Minibinder design against an HTH marR-type domain-containing protein from Pseudomonadota

Target sequence: MDDASIAPVQSQTEGDLELGRLGDFVGFRLRRIQNQLSREFAKVTDKYQLRQGLFSALAIISANPGLSQIMLAREVGLDKSLAVMVVDELEARGWAERRRSPVDRRRHALYTTEAGEAWLTEMFAALELVEHDVLDALGEADRILLNGILDRVYKTCFRG

Starting binder sequence: SIRRIMRIGYRLFEYFIERGDLQAAYFIYDFMFNVANDYLQALSDDDDDDDDDDDGDEELDRLEEEFVRLFRSMMRRLLEAERRARQ

In silico complex, binder last:
């Protein structure tokens, strides 16, 4: 029934819906990809009752040993008092610990534990699998380029 | 109001905890936490940074204390429920 002389409806088997003007907005595309990543990540890590804020907070502490709670709150977009709750939860799970900062007694320096690092390793492995599946169309070079572009935007919007 | 939203959310949270539905309980917790965080962030962005000790800071501090107590209580129940599920 396909007639090349008539502008047929796009194939429905591939889900190739035209985005129109929305396709010009990087933010729309990013939101759609993030939604898909979140759905797939949740399927893999559901047995751990993963909360995204908990994972992100611990990952940032791991990358920045000795980070203050104030800097953690800023980096992950948390109210200063609620950031305390996230750190309390990390300590209750045995994944992070507070030490009094030798530079500023009013602040705590945050460190991961061995158990926290093990948990992060497991979660990053799960995230890597999900991300590769969702972004299957990208080769290694495109992934590196994309990540670099996103990092520039991130540092501009959320630095500091 | 934000307090009414938190009260309703807490009742839903209790419902799911009592039924052992940890997935739903965590979803409710996370939803409430994010709503509270966005609200507090909006209040902090609107505060008067020209002084350190006005009534605005006192109200924000009071609300923060309320939310911290609420989420601390909820997290305690979640961790206990997790322990029971593992047994």
């Amino acid at each position: 029934m396909d007639d090349a002389s008539i502008a047929p409806v796009q194939s429905q088997t591939e889900g190739d819906l035209e985005l129109g003007r929305l396709g010009d907005f990087v933010g729309f595309r990013l939101r759609r990809i993030q939604n898909q990543l979140s759905r797939e990540f949740a399927k893999v890590t559901d047995k751990y009752q993963l909360r995204q804020g908990l994972f992100s907070a611990l990952a940032i502490i791991s990358a920045n040993p000795g980070l203050s709670q104030i800097m953690l709150a800023r980096e992950v977009g948390l109210d200063k008092s609620l950031a305390v709750m996230v750190v309390d939860e990390l300590e209750a799970r045995g994944w992070a610990e507070r030490r009094r900062s030798p530079v500023d007694r009013r602040r705590h320096a945050l460190y991961t534990t061995e158990a926290g690092e093990a948990w992060l390793t497991e979660m990053f492995a799960a995230l890597e699998l999900v991300e590769h599946d969702v972004l299957d169309a990208l080769g290694e070079a495109d992934r590196i380029l994309l990540n670099g572009i996103l990092d520039r935007v991130y540092k501009t919007c959320f630095r500091g | 109001s934000i307090r009414r939203i938190m009260r309703i959310g807490y009742r839903l949270f209790e419902y799911f905890i009592e039924r052992g539905d940890l997935q739903a309980a965590y979803f409710i917790y996370d939803f409430m936490f994010n709503v509270a965080n966005d609200y507090l962030q909006a209040l902090s962005d609107d505060d008067d940074d020209d002084d350190d000790d006005d009534d605005g800071d006192e109200e924000l501090d009071r609300l923060e204390e309320e939310f911290v107590r609420l989420f601390r209580s909820m997290m305690r129940r979640l961790l206990e429920a997790e322990r029971r599920a593992r047994q």

All structures and binding outcomes described here come from computation, and none is a measurement.

Variant 1. The starting binder receives Q23K and Q41L in helix 2 and R72K in helix 3. Q23 grazes target D46, Q41 grazes the target's G77–D79 loop, and R72 lies against target M85 and forms a salt bridge with D88. The combination is predicted to strengthen binding and becomes the template, the best design so far, on which further replacements are made. K23 and L41 now rest against target D46 and D79, respectively, while K72 gives up the salt bridge and only brushes M85. Binder F71 gains target M85, and binder L79 and E82 lose their contacts with target R93. A positive charge near D46 and a closer fit to the loop may both contribute, but neither is tested alone.

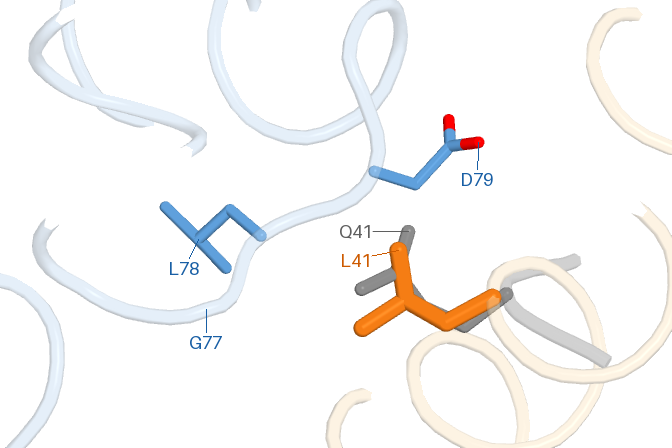
Q41L beside target G77, L78 and D79, with the old side chain in gray, the new one in orange and target residues in blue. In every panel, a dashed line is a polar contact in that particular model; only those that persist from model to model count as bonds in the text.

Variant 2. N37Q lengthens a helix 2 side chain that hydrogen-bonds to the backbone of target G77 and D79 and touches L78 and L82. The result is a far poorer predicted binder. Q37 keeps only the contact with L78, and binder E64 loses its hold on target D79 and K80. Backbone hydrogen bonds demand precise geometry, so one extra methylene probably puts the amide out of register with the loop.

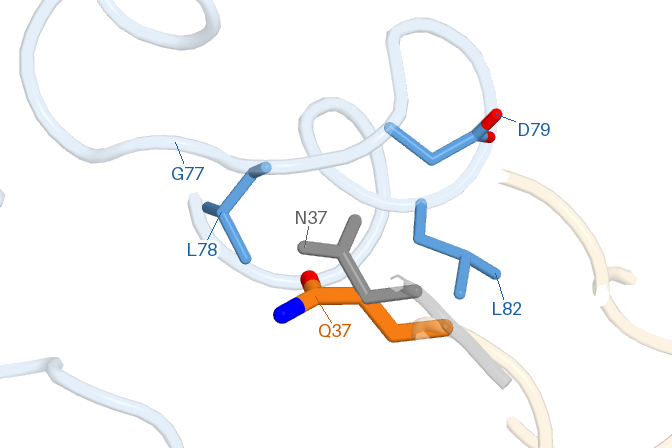
N37Q with target G77, L78, D79 and L82.

Variant 3. Y26S, L40Q and F71L are made together. In the template, Y26 lies against target R51, L40 against D79 and L82, and F71 against M85. By the score, this variant is greatly inferior. The binder shifts on the target: S26 hydrogen-bonds to R51, Q40 keeps D79 but not L82, and L71 still reaches M85. Binder E64 loses contacts across target D79–S81, while new ones form around R51 and Q52. Shrinking two aromatics and making a leucine polar probably removes too much nonpolar surface, though the share of each is unknown.

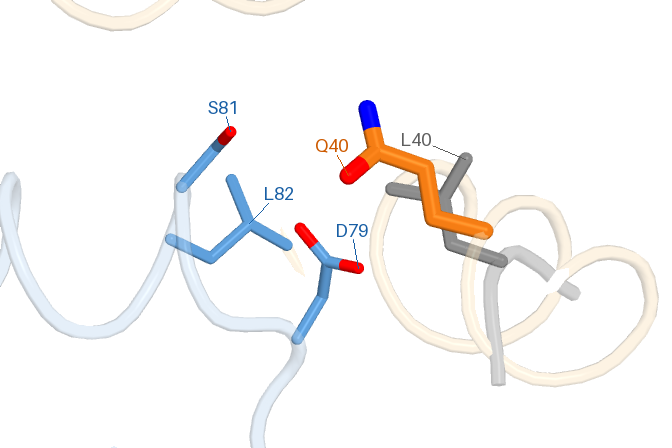
L40Q with target D79, S81 and L82.

Variant 4. L40H alone replaces the leucine that sits against target D79 and L82. The predicted effect is strongly negative. H40 touches D79 but not L82, and binder E64 again loses contacts with target D79 and K80. A rigid, polar ring seems to fit poorly in the leucine's place and may disturb the way the binder meets the loop.

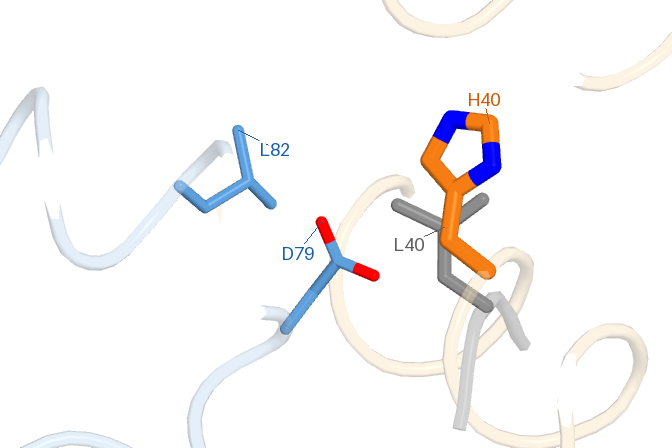
L40H with target D79 and L82.

Variant 5. This variant combines K23R, L40F and K72I. K23 rests on target D46, L40 on D79 and L82, and K72 just reaches M85. The set is expected to hurt binding badly. R23 adds a salt bridge with D46 and I72 settles against M85, but F40 misses L82, and the salt bridge from binder E64 to target K80 disappears. The resemblance to L40H suggests that a ring is too bulky at position 40 even when nonpolar, although the other replacements could contribute.

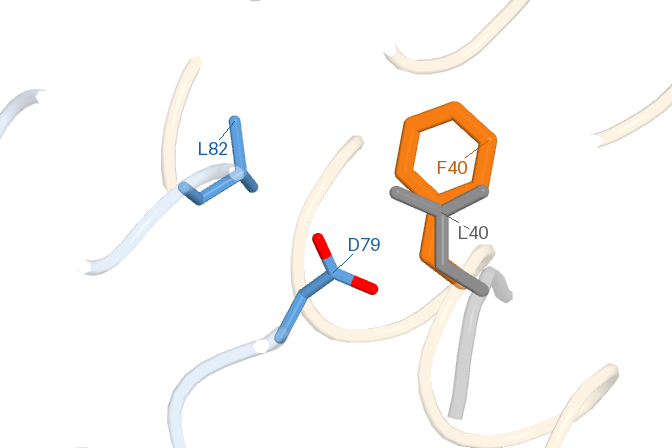
L40F with target D79 and L82.

Variant 6. Y26W enlarges the helix 2 aromatic that lies against target R51. It gives a better predicted binder, which becomes the template. W26 keeps R51 and also reaches target E89. Binder F33 and M75 gain contact with target M85 as binder V68 loses it, and binder E82 regains its salt bridge with target R93. The broad indole ring probably suits this spot because it can cover parts of two long, charged side chains at once.

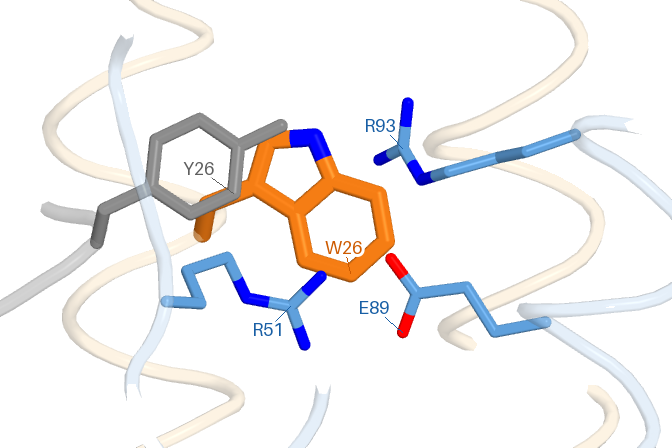
Y26W with target R51, E89 and R93.

Variant 7. E64Q removes a charge from helix 3. E64 forms a salt bridge with target K80 and a hydrogen bond with S81, but also sits against the like-charged D79. Predicted binding is essentially unchanged, and the template stays. Q64 hydrogen-bonds to D79 and still touches S81. Relief of the repulsion may offset the lost salt bridge.

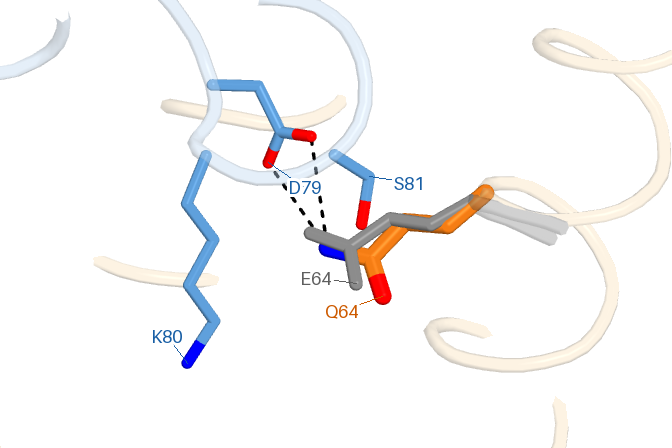
E64Q with target D79, K80 and S81.

Variant 8. D57R reverses a charge in helix 3, at a position with no lasting contact with the target. The score puts it level with the template, which is retained. R57 finds no partner on the target either, which probably explains why the charge matters little.

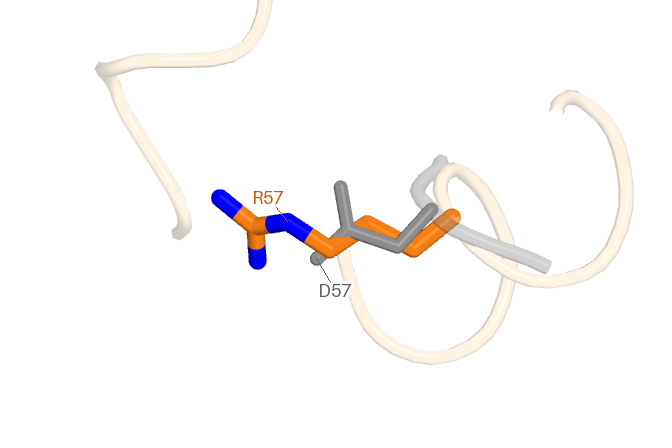
D57R, with no target residue near enough to draw.

Variant 9. Y39H, E64Q and M75L are combined. Y39 is off the interface, E64 meets target D79, K80 and S81, and M75 lies across M85, D88 and E89. The predicted effect is neutral, so none is carried forward. H39 remains out of contact, Q64 hydrogen-bonds to both D79 and S81, and L75 keeps M85 and E89. Leucine appears to supply enough of methionine's nonpolar surface here.

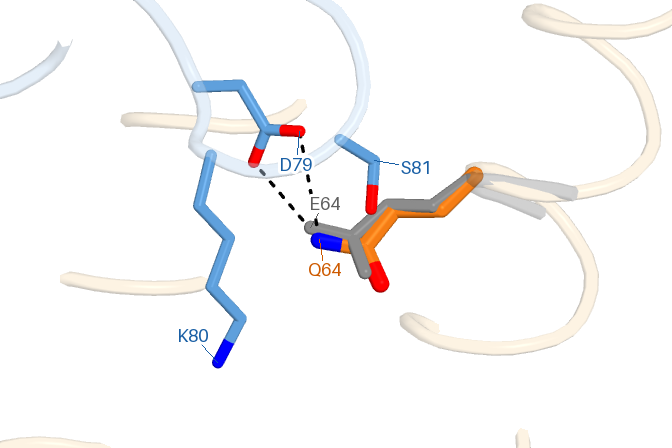
E64Q with target D79, K80 and S81.

Variant 10. The replacements are D30N, D61E and K72A. D30 touches target R51 and forms a salt bridge with it, D61 has no regular partner on the target, and K72 lies against M85 in the current template. Together they are predicted to weaken binding. N30 still touches R51 but cannot pair with its charge, and A72 hardly reaches M85. Binder W26, M75 and E82 also lose target E89, M85 and R93, respectively. The missing charge opposite R51 and the shortened side chain at 72 are both plausible causes.

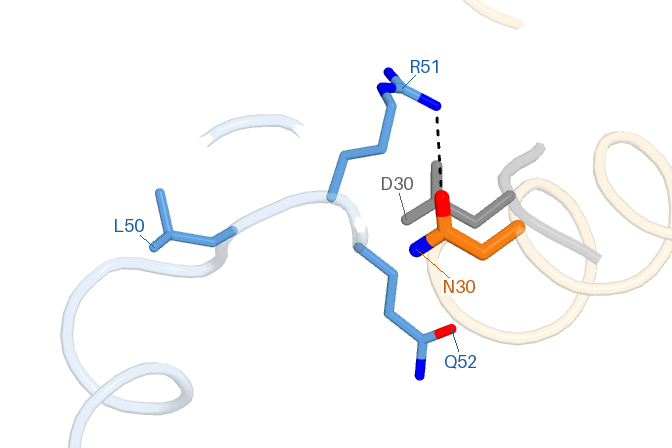
D30N with target L50, R51 and Q52.

Variant 11. R62E swaps a positive charge for a negative one at a helix 3 position that does not engage the target. It is expected neither to help nor to hurt, and is not kept. E62 likewise makes no stable contact, so its charge probably has little bearing on the interface.

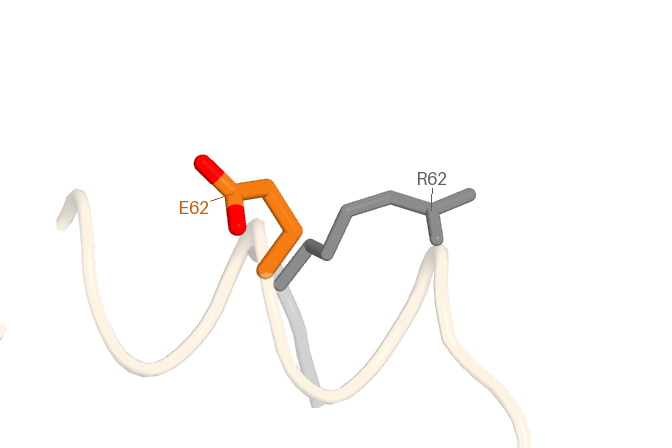
R62E, with no target residue within drawing range.

Variant 12. W26Y, F31R and M75L are introduced together. W26 spans target R51 and E89, F31 has no consistent target contact, and M75 covers M85, D88 and E89. This variant is inferior by the score. Y26 touches target Q49 in place of R51 and E89, L75 keeps only E89, and R31 stays off the interface. Loss of the tryptophan is the likeliest cause, given variant 6 and the tolerance of M75L in variant 9, but an effect of F31R on the binder's fold cannot be excluded.

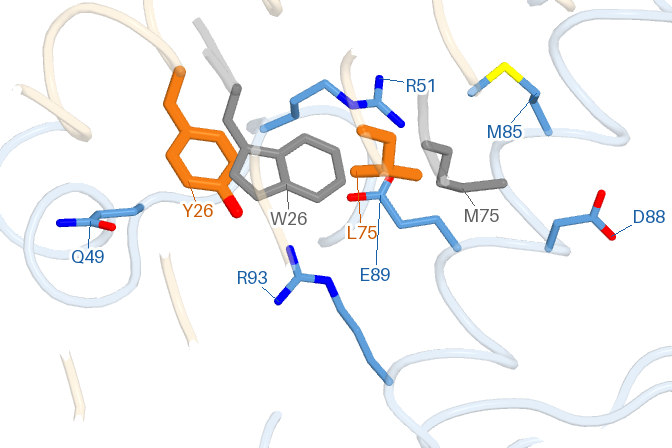
M75L and W26Y with target Q49, R51, M85, D88, E89 and R93.

Variant 13. D52G in a binder loop joins M75L and L78A in helix 3. Of the old residues, only M75 stays in touch with the target, at M85, D88 and E89. The variant is about as good a predicted binder as the template, which remains in place. L75 keeps all three contacts, while G52 and A78 make none, so the interface seems to be preserved.

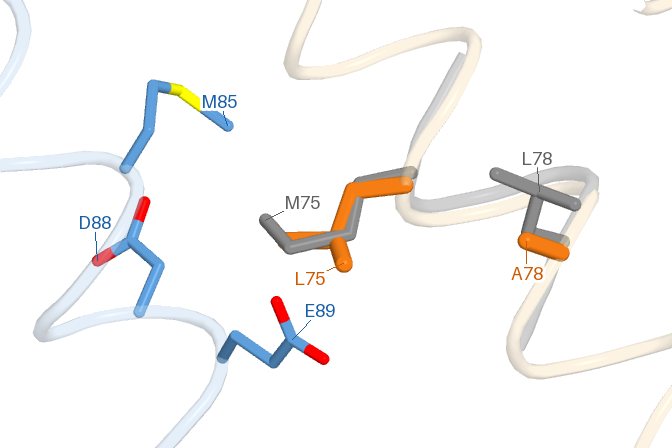
M75L and L78A with target M85, D88 and E89.

Variant 14. L79H replaces a helix 3 leucine that only skims target A92 and R93. The predicted effect is negative. H79 makes no lasting target contact, binder W26 loses target E89, and binder F33 loses target M85 and V86. The leucine's own slight contacts hardly explain this; it may instead support the packing that positions those aromatics.

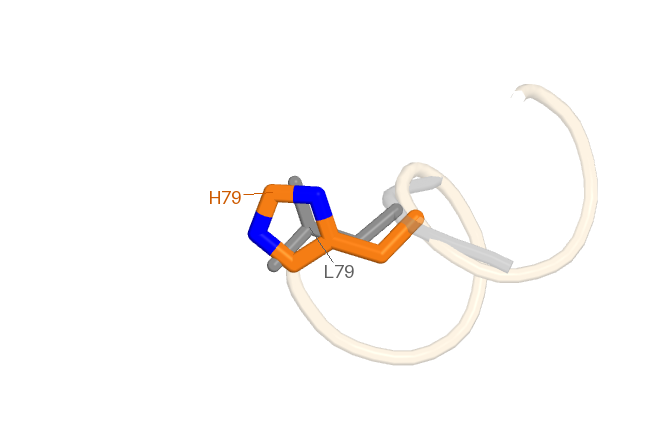
L79H, with the old binder laid onto the new pose and no target residue close enough to draw.

Variant 15. F33Y, K72Y and M75Y place three tyrosines on the binding face. F33 sits among target L78, L82, M85 and V86, K72 touches M85, and M75 covers M85, D88 and E89. The combination is predicted to weaken binding severely. No reliable binding pose emerges, so new contacts cannot be assigned. Crowding around M85, or a hydroxyl pushed into the nonpolar patch, could be responsible.

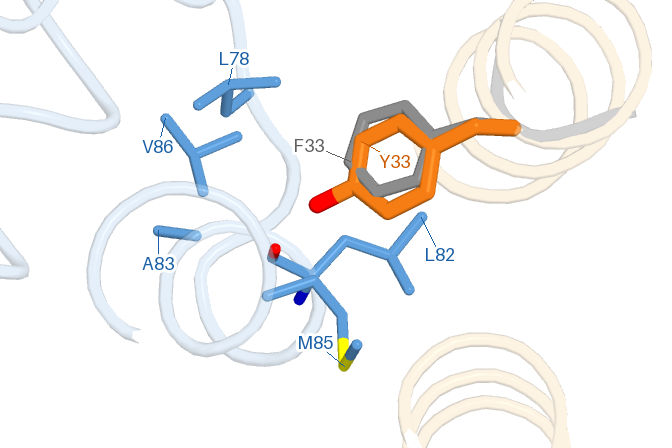
F33Y with target L78, L82, A83, M85 and V86, the variant being laid onto the earlier design's pose.

Variant 16. F33M, L40A and L41K all fall in helix 2. F33 contacts target L78, L82, M85 and V86, L40 contacts D79 and L82, and L41 contacts D79. The score is about even with that of the template, which stays. M33 keeps only M85 and A40 only D79, while K41 touches D79 and adds a hydrogen bond to the backbone of target G77. That bond may compensate for the reduced packing. Since A40 also misses L82, that loss alone is unlikely to explain the earlier results at position 40, where bulk or polarity may matter more.

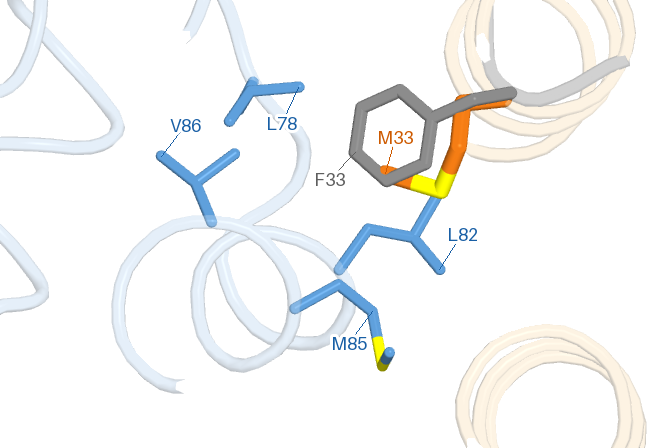
F33M with target L78, L82, M85 and V86.

Variant 17. R7A shortens a helix 1 residue that has no persistent contact with the target. No real change in binding is predicted, and the replacement is not adopted. A7 is also out of contact, consistent with this position lying off the binding face.

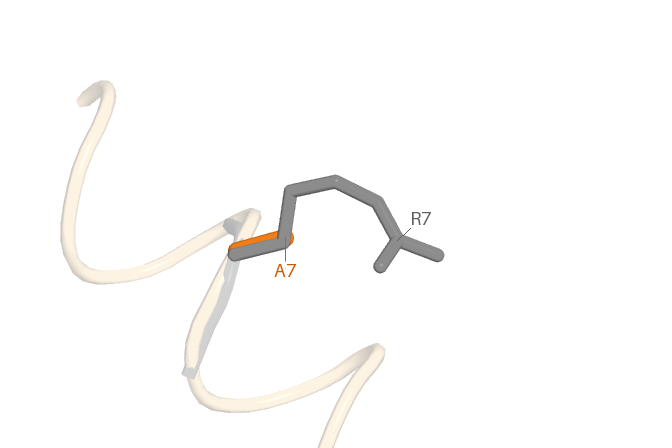
R7A, with no target residue near enough to show.

The best design overall is variant 6, carrying Q23K, Y26W, Q41L and R72K. It is a far better predicted binder than the starting design, and its interface is modelled with confidence.

Final binder sequence: SIRRIMRIGYRLFEYFIERGDLKAAWFIYDFMFNVANDYLLALSDDDDDDDDDDDGDEELDRLEEEFVRLFKSMMRRLLEAERRARQ

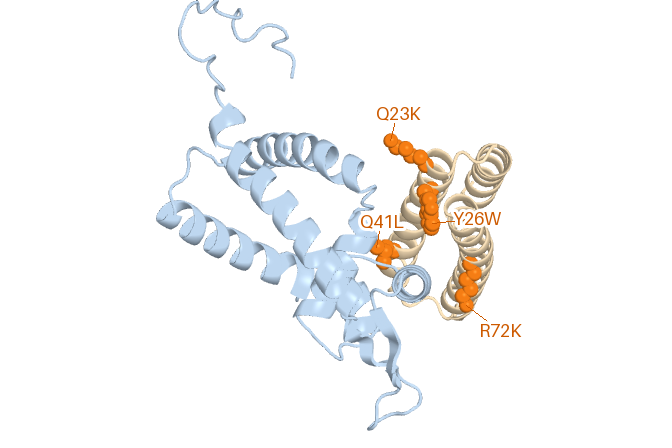
The whole final complex, with the target in pale blue, the binder in pale orange and the side chains that differ from the start as orange spheres.

Against this target, the predictions favor a nonpolar center on binder helices 2 and 3. F33, F71 and M75 between them cover target L78, L82, M85 and V86, with leucine an acceptable substitute at 75. At the target's G77–D79 loop, they favor asparagine at binder position 37 for its backbone hydrogen bonds, and leucine at 40. Alanine at 40 is tolerated in combination with methionine at 33 and lysine at 41, and position 64 accepts glutamate or glutamine.

Around this center, the predictions favor tryptophan at binder position 26, spanning target R51 and E89. The best model also pairs binder K23, D30 and E82 with the opposite charges of target D46, R51 and R93, and rests binder L41 and K72 on target D79 and M85, though their individual contributions are untested. The predictions argue against glutamine at 37, rings or polar side chains at 40, histidine at 79, and tyrosines at 33, 72 and 75 together. Replacements at the noncontacting positions 7, 57 and 62 offer no predicted gain.